The target is a gamma-butyrobetaine hydroxylase-like N-terminal domain-containing protein from the Bacteroidota/Chlorobiota group: MNEIIKKPKKLHRPKPYLLQSEWEDGSIYTIKIQTFRDKCPCAECSGEAMPSIDGQNRFFAGLNTMKPGKYELKSLKAVGNYGVQPAWGDGHDAGLYTWDILLDIFVANNLTQEEIDELDKKSANATKN

We start from this 63-residue minibinder: GSSSFSRNEAYYLRNYLRILRRAAEDGDLPGISPESFRGLSDPELYAAARAAYRRLRRRLRAR

In silico complex, binder last:
């Protein structure tokens, strides 16, 4: 009866737009990098406006956080024995994904092979144009 | 829908509590215990958990 979710055996990007995890039970899940970013559990991503802008409780704030590179994963840093902290190309690094949060995101958003193939086709077309 | 506490807020609250629990167990958040959150309504718990998450982040960055 394992209640505690342990660190995944692997966490890597098979493509720049994908993130893939392998877990102790052998499960392998693949999600879009966009999904990983959009599910960030931090206080800034929960919709609170940054206080330094004007105190509004809306998404007008954080022009610097809207810069290009929002979905460009620059690094993943381990935090204690319980999670990872990504850093993004737009400067966002406030997210802390515990192993159980990370697993939930992967399970809920796991791509089928057909969906991965479609993303791969779109990426190849964009490169050739 | 009918509650004052949205599905989106519930998502973040659940995540904050999971983060805080693991950080406290690992010694990264001294002074925070499950007792600190007992008896709070969902909005109060959300605000408290979110504030504690911000403290954790500041503490981790100061290291």
């Amino acid at each position: 009866m394992n209640e505690i979710i342990k660190k995944p055996k692997k966490l890597h990007r098979p493509k720049p737009y994908l993130l893939q995890s392998e877990w102790e039970d052998g499960s392998i899940y693949t999600i879009k990098i966009q999904t990983f970013r959009d599910k960030c559990p931090c206080a800034e991503c929960s919709g609170e406006a940054m206080p330094s802008i004007d105190g509004q409780n809306r998404f007008f704030a954080g022009l610097n956080t809207m810069k290009p590179g929002k979905y460009e994963l620059k690094s993943l840093k381990a935090v204690g024995n319980y999670g990872v902290q990504p850093a993004w190309g737009d400067g966002h690094d406030a997210g802390l994904y515990t192993w159980d949060i990370l697993l939930d995101i992967f399970v809920a958003n796991n791509l089928t092979q057909e969906e991965i193939d479609e993303l791969d086709k779109k990426s190849a077309n964009a490169t050739k144009n | 829908g009918s509650s004052s506490f949205s599905r989106n807020e519930a998502y973040y609250l659940r995540n904050y509590l999971r983060i805080l629990r693991r950080a406290a167990e690992d010694g990264d958040l001294p002074g925070i215990s499950p007792e600190s959150f007992r008896g709070l309504s969902d909005p109060e718990l959300y605000a408290a958990a979110r504030a504690a998450y911000r403290r954790l982040r500041r503490r981790l960055r100061a290291r």

The site on the target includes a stretch from Lys39 to Gly47, a loop around Ala94, Leu96 and Thr98, strands bearing Val79 and Tyr82, and a helix with Asp100, Ile101 and Asp104. The starting binder has no reliably placed position against the target. Every structure and effect we will see is computed, and none has been measured. Mutations are always in the binder, and each variant is compared with the parent sequence, the best design so far.

## Variant 1: positions 21 and 22

We begin with Arg21Gln/Arg22Glu, which ranks worse. It replaces positive charges on the binder's first helix with a neutral amide and an acid. Neither design docks convincingly, so contacts offer no explanation, and we keep the parent.

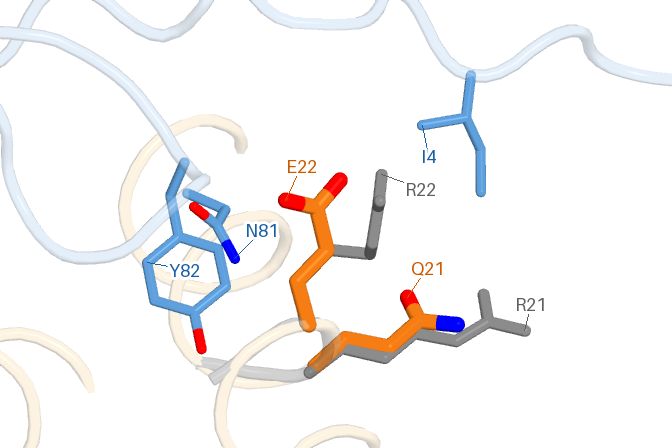
Arg21Gln/Arg22Glu near target Ile4, Asn81 and Tyr82, with the old binder laid onto the new pose; old side chains are gray, new ones orange and target residues blue. Dashes in these pictures mark polar contacts in a single prediction; only those that persist from model to model count as bonds in the text.

## Variant 2: positions 12 and 18

Tyr12Gln/Arg18Gln is computed to be unfavorable. The first helix gives up an aromatic ring and a charge for glutamines, but the binder's placement remains uncertain, leaving no interface to interpret. The parent stays.

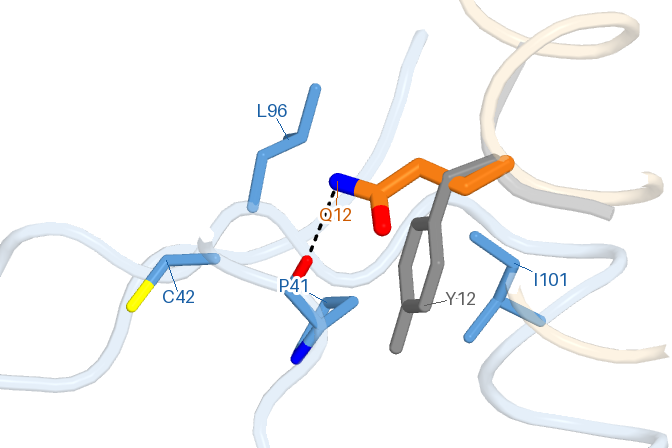
Tyr12Gln near target Pro41, Cys42, Leu96 and Ile101, with the old binder laid onto the new pose.

## Variant 3: positions 22 and 57

Next comes Arg22Pro/Arg57Lys, and it ranks worse. Proline tends to disrupt a helix, here the first, while lysine preserves the charge on the second. With no trustworthy complex, we can blame neither, and both are dropped.

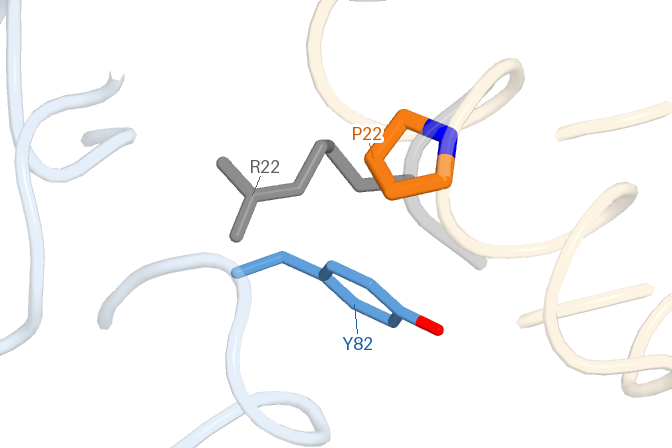
Arg22Pro near target Tyr82, with the old binder laid onto the new pose.

## Variant 4: positions 12 and 57

Tyr12His/Arg57Leu is predicted to boost binding greatly. For the first time, the binder settles into a defined position. His12, on the first helix, rests against the target's Ala43 and Ser46, while Leu57, on the second, meets the target's Ala94 and Leu96.

Leucine plausibly suits that nonpolar patch better than a charged arginine, and histidine offers a smaller ring than tyrosine. We cannot divide the credit, and both mutations enter the parent sequence.

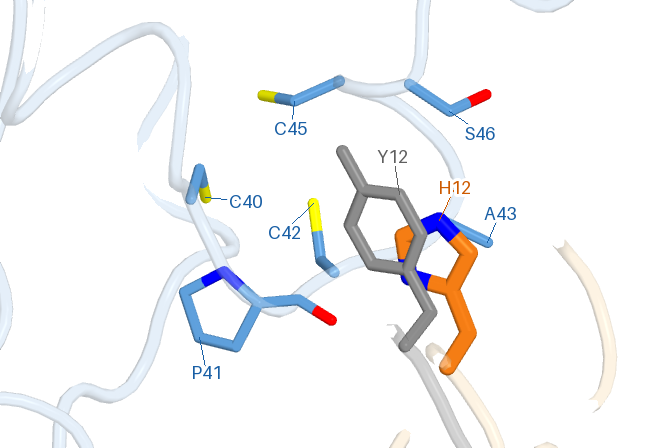
Tyr12His beside target Cys40, Pro41, Cys42, Ala43, Cys45 and Ser46.

## Variant 5: positions 19 and 26

With Ile19Leu/Asp26Ala, both in the first helix, the design ranks better. Leu19 still touches the target's Leu96 and Thr98 but loses Pro41 and Ile101. Ala26 stays against target Tyr82 while giving up the aspartate's hydrogen bond to the backbone of target Asn81.

Those losses do not explain an improvement, but there are shifts elsewhere. Binder His12 trades target Ala43 for Pro41 and a hydrogen bond to the Cys40 backbone, and binder Tyr11 reaches target Lys39, although binder Tyr16 and Leu60 lose contacts. The helix may simply sit better. We carry both mutations forward.

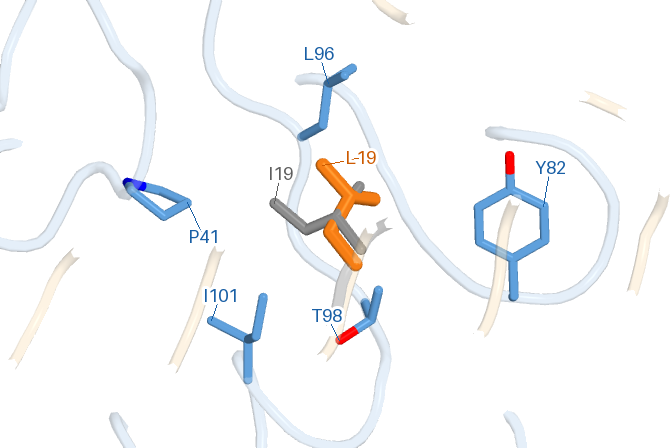
Ile19Leu among target Pro41, Tyr82, Leu96, Thr98 and Ile101.

## Variant 6: positions 8 and 56

Asn8Ala/Leu56Phe is predicted to diminish binding sharply, and the binder no longer docks reliably. In the parent, Asn8 on the first helix only grazes the target's Cys45, Ser46 and Glu48, while Leu56 on the second lies against target Leu96. A bulky ring might crowd that contact, though the loss of the asparagine could also matter. We keep the parent.

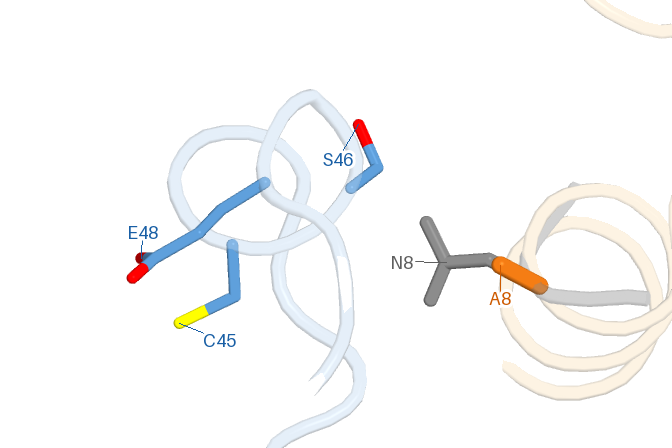
Asn8Ala near target Cys45, Ser46 and Glu48, with the variant laid onto the parent's pose.

## Variant 7: positions 53 and 60

Tyr53Phe/Leu60Pro, on the second helix, ranks far worse and leaves the placement uncertain. The parent's Tyr53 touches target Cys42 and Leu96 and hydrogen-bonds to the backbone of Ala94 and Leu96. Phenylalanine lacks the hydroxyl for such bonds. Proline, meanwhile, replaces a leucine that touches target Leu96 and may distort the helix. Either could be responsible, and neither is kept.

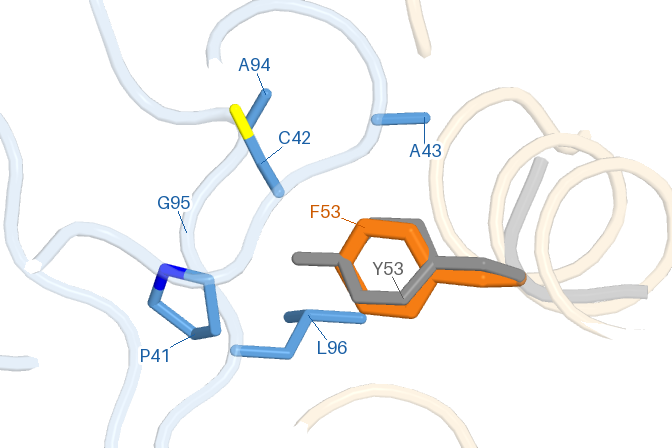
Tyr53Phe near target Pro41, Cys42, Ala43, Ala94, Gly95 and Leu96, with the variant laid onto the parent's pose.

## Variant 8: positions 12 and 56

The pair His12Ile/Leu56Tyr is computed to be highly unfavorable, with no dependable complex. Isoleucine cannot reproduce the histidine's hydrogen bond to the backbone of target Cys40. Tyrosine again puts a ring where Leu56 meets target Leu96, so crowding is another possible cause. The parent stands.

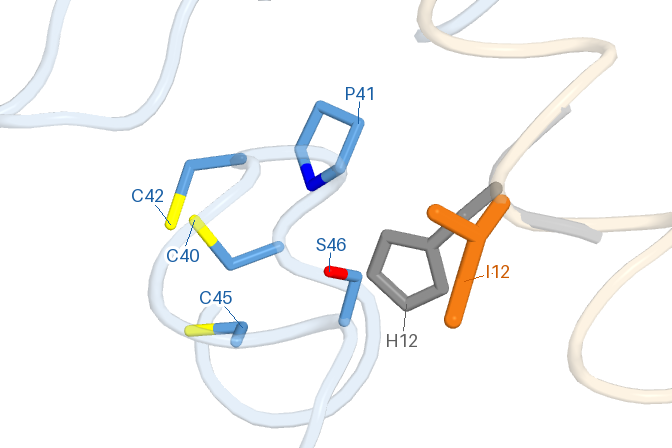
His12Ile near target Cys40, Pro41, Cys42, Cys45 and Ser46, with the variant laid onto the parent's pose.

## Variant 9: positions 16 and 19

Tyr16Val/Leu19Ile is predicted to boost binding. On the first helix, Val16 keeps the tyrosine's contact with target Ala43 but not its hydrogen bond to Ser46. Restoring Ile19 recovers the target's Pro41 and Ile101 alongside Leu96 and Thr98.

Across the binder, Tyr53 gains target Ala43 as Arg54 leaves it, and Leu60 regains target Val79. Binder His12 now bonds to the target backbone at Cys42 instead of Cys40. The smaller valine may let the helices nestle closer while isoleucine fills the nonpolar surface more fully. This pair becomes part of the parent.

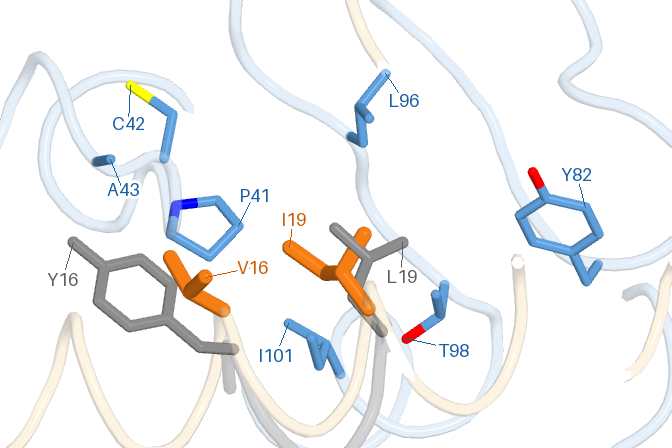
Tyr16Val/Leu19Ile among target Pro41, Cys42, Ala43, Tyr82, Leu96, Thr98 and Ile101.

## Variant 10: positions 22 and 60

Arg22His/Leu60Met ranks about the same. Like the arginine, His22 lies against the target's Tyr82 and Thr98, and it replaces the salt bridge to Asp100 with a hydrogen bond. Met60 holds on to target Leu96 but loses Val79. Both positions seem to tolerate related chemistry, unless their effects cancel. With nothing gained, the parent stays.

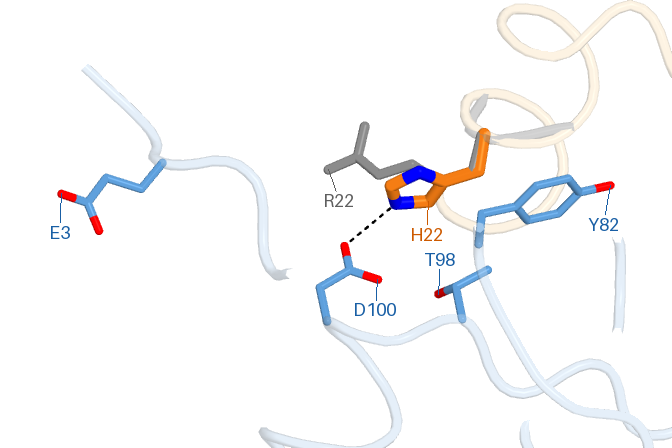
Arg22His near target Glu3, Tyr82, Thr98 and Asp100.

## Variant 11: positions 12 and 53

For His12Leu/Tyr53Gln, the computed effect is very unfavorable, and the docking becomes unreliable. The parent's His12 fits against target Pro41, Cys45 and Ser46, and its Tyr53 against Cys42, Ala43 and Leu96. Both also hydrogen-bond to the target backbone. Leucine has no polar group and glutamine no ring, so each probably supplies only part of what is needed. We discard the pair.

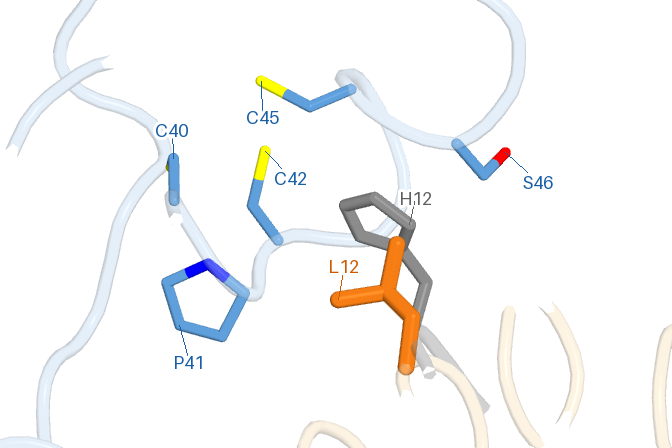
His12Leu near target Cys40, Pro41, Cys42, Cys45 and Ser46, with the variant laid onto the parent's pose.

## Variant 12: positions 22 and 26

Arg22Tyr/Ala26Asn ranks much worse. Tyr22 touches the target's Tyr82, Thr98 and Asp100, but makes neither arginine's salt bridge nor histidine's hydrogen bond. Asn26 remains against target Tyr82, while binder Ala23 loses it. The missing polar link to Asp100 may be costly, or the new side chains may displace this end of the helix. The parent is unchanged.

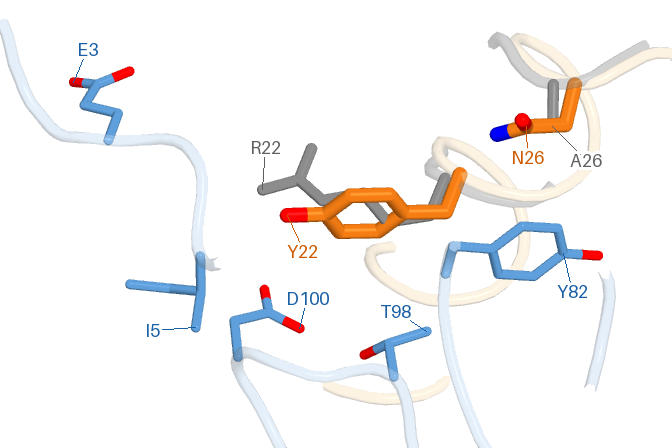
Arg22Tyr/Ala26Asn near target Glu3, Ile5, Tyr82, Thr98 and Asp100.

## Variant 13: positions 12 and 57

His12Arg/Leu57Arg is predicted to diminish binding severely. Arg12 touches target Ser46 and bonds to the Cys40 backbone, but lacks the histidine's contacts with Pro41, Cys42 and Cys45. Arg57 keeps target Ala94 and gains a salt bridge to Glu44, yet loses Leu96.

The binder's Tyr53 and Leu56 also come away from target Leu96, and its Arg50 loses a hydrogen bond to the target's Ala43 backbone. A new salt bridge apparently cannot repay all this, and we keep the parent.

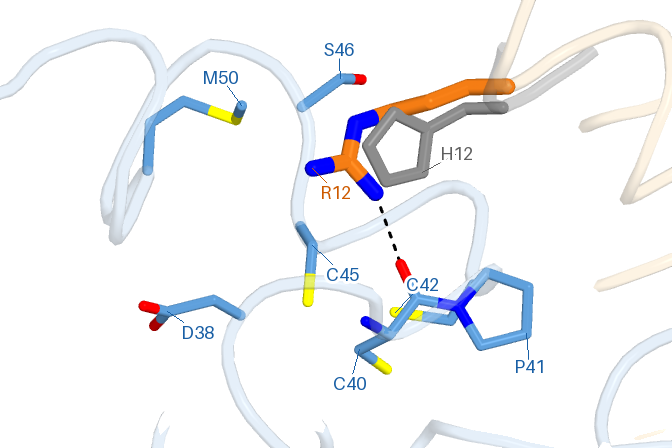
His12Arg near target Asp38, Cys40, Pro41, Cys42, Cys45, Ser46 and Met50.

## Variant 14: positions 15 and 57

Asn15Tyr/Leu57Arg ranks far worse, and the binder has no settled position. The parent's Asn15, on the first helix, sits against target Pro41 and Ile101, where tyrosine may be too large. Arginine again takes away the leucine that meets target Ala94 and Leu96. Neither mutation is retained.

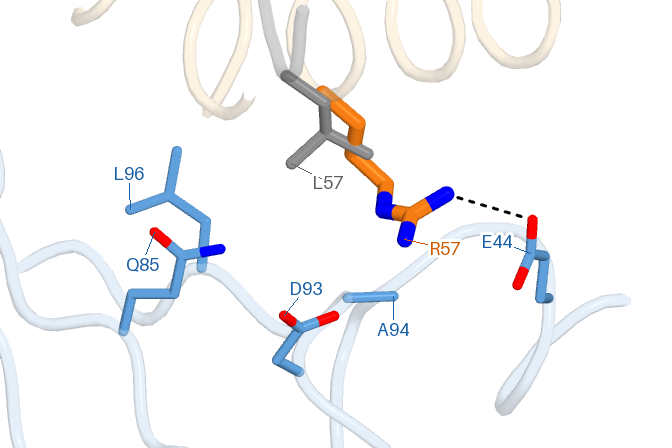
Leu57Arg near target Glu44, Gln85, Asp93, Ala94 and Leu96.

## Variant 15: positions 8 and 28

Asn8Met/Asp28Leu is computed to be strongly unfavorable, and no reliable complex emerges. In the parent, Asn8 now hydrogen-bonds to the backbone of target Ser46, and Asp28, in the binder's loop, touches and hydrogen-bonds to target Tyr82. Nonpolar side chains can make neither bond, which may explain the result. The parent remains.

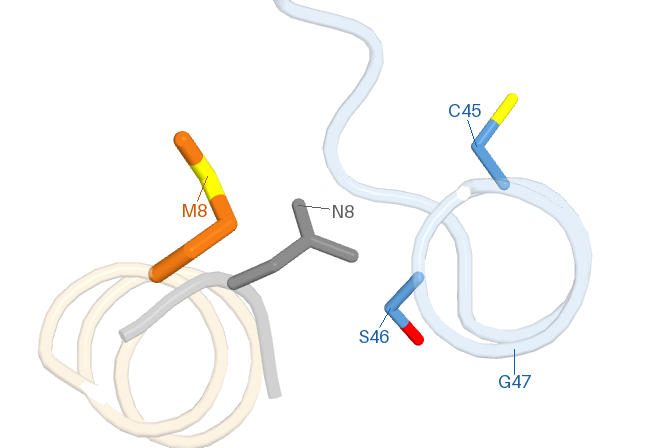
Asn8Met near target Cys45, Ser46 and Gly47, with the variant laid onto the parent's pose.

## Variant 16: positions 15 and 57

Asn15Phe/Leu57Val is predicted to diminish binding greatly. Phe15 keeps target Ile101 but loses Pro41. Binder His12 also leaves Pro41, picking up target Ala43, and binder Tyr11 loses its hold on target Lys39. Val57 reaches target Ala94 but no longer Leu96. The ring may shift the first helix, and valine may be too short for its patch. Both are set aside.

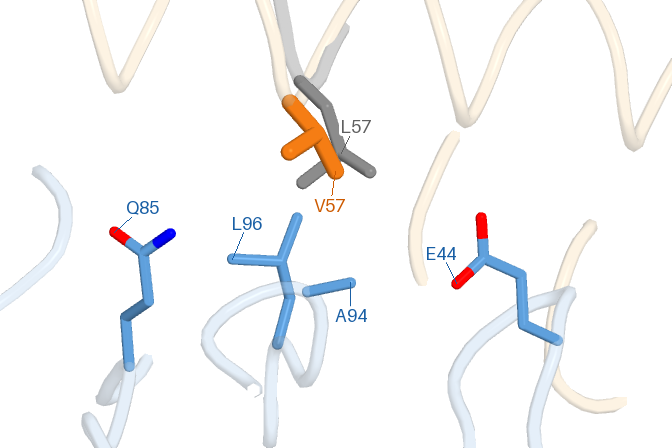
Leu57Val near target Glu44, Gln85, Ala94 and Leu96.

## What this target wants

The best design is variant 9, which ranks far better than the start and has a confidently predicted interface. It carries Tyr12His/Tyr16Val/Asp26Ala/Arg57Leu, with Ile19 restored: GSSSFSRNEAYHLRNVLRILRRAAEAGDLPGISPESFRGLSDPELYAAARAAYRRLLRRLRAR

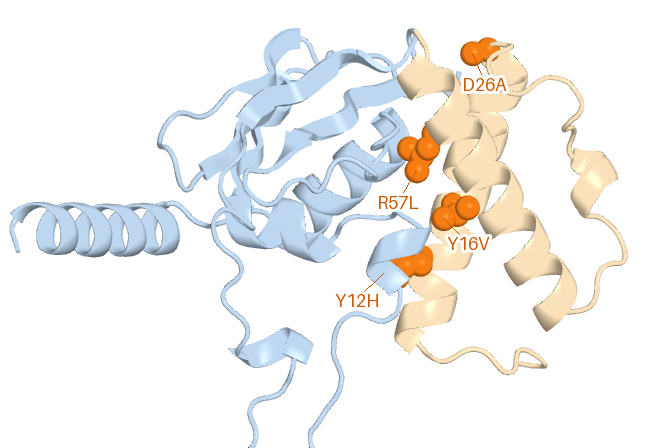
The final complex, with the target pale blue, the binder pale orange and side chains that differ from the start as orange spheres.

Because mutations came in pairs, the preferences of single positions are inferences. The predictions favor a nonpolar center around the target's Leu96, covered by the binder's Ile19, Leu56, Leu57 and Leu60, with methionine apparently tolerated at 60. Beside it, they favor rings that can also hydrogen-bond to the target backbone: binder His12 at target Cys42, and binder Tyr53 at target Ala94 and Leu96. Compact side chains seem to suit binder positions 15, 16 and 26.

Around the rim, the favored design is polar. Binder Arg22 pairs with target Asp100, where histidine may also serve, while binder Asn8 and Asp28 hydrogen-bond to target Ser46 and Tyr82. Binder Arg18 bridges to target Asp100 and Asp104, and binder Arg61 to target Asp93, though neither was varied in a well-docked design.

The predictions argue against aromatic rings at binder positions 15 and 56, charged or shorter side chains at 57, and proline in the helices. They also disfavor giving up the hydrogen bonds at 8, 12, 22, 28 and 53, or trading close contact with the target's Leu96 for an extra salt bridge.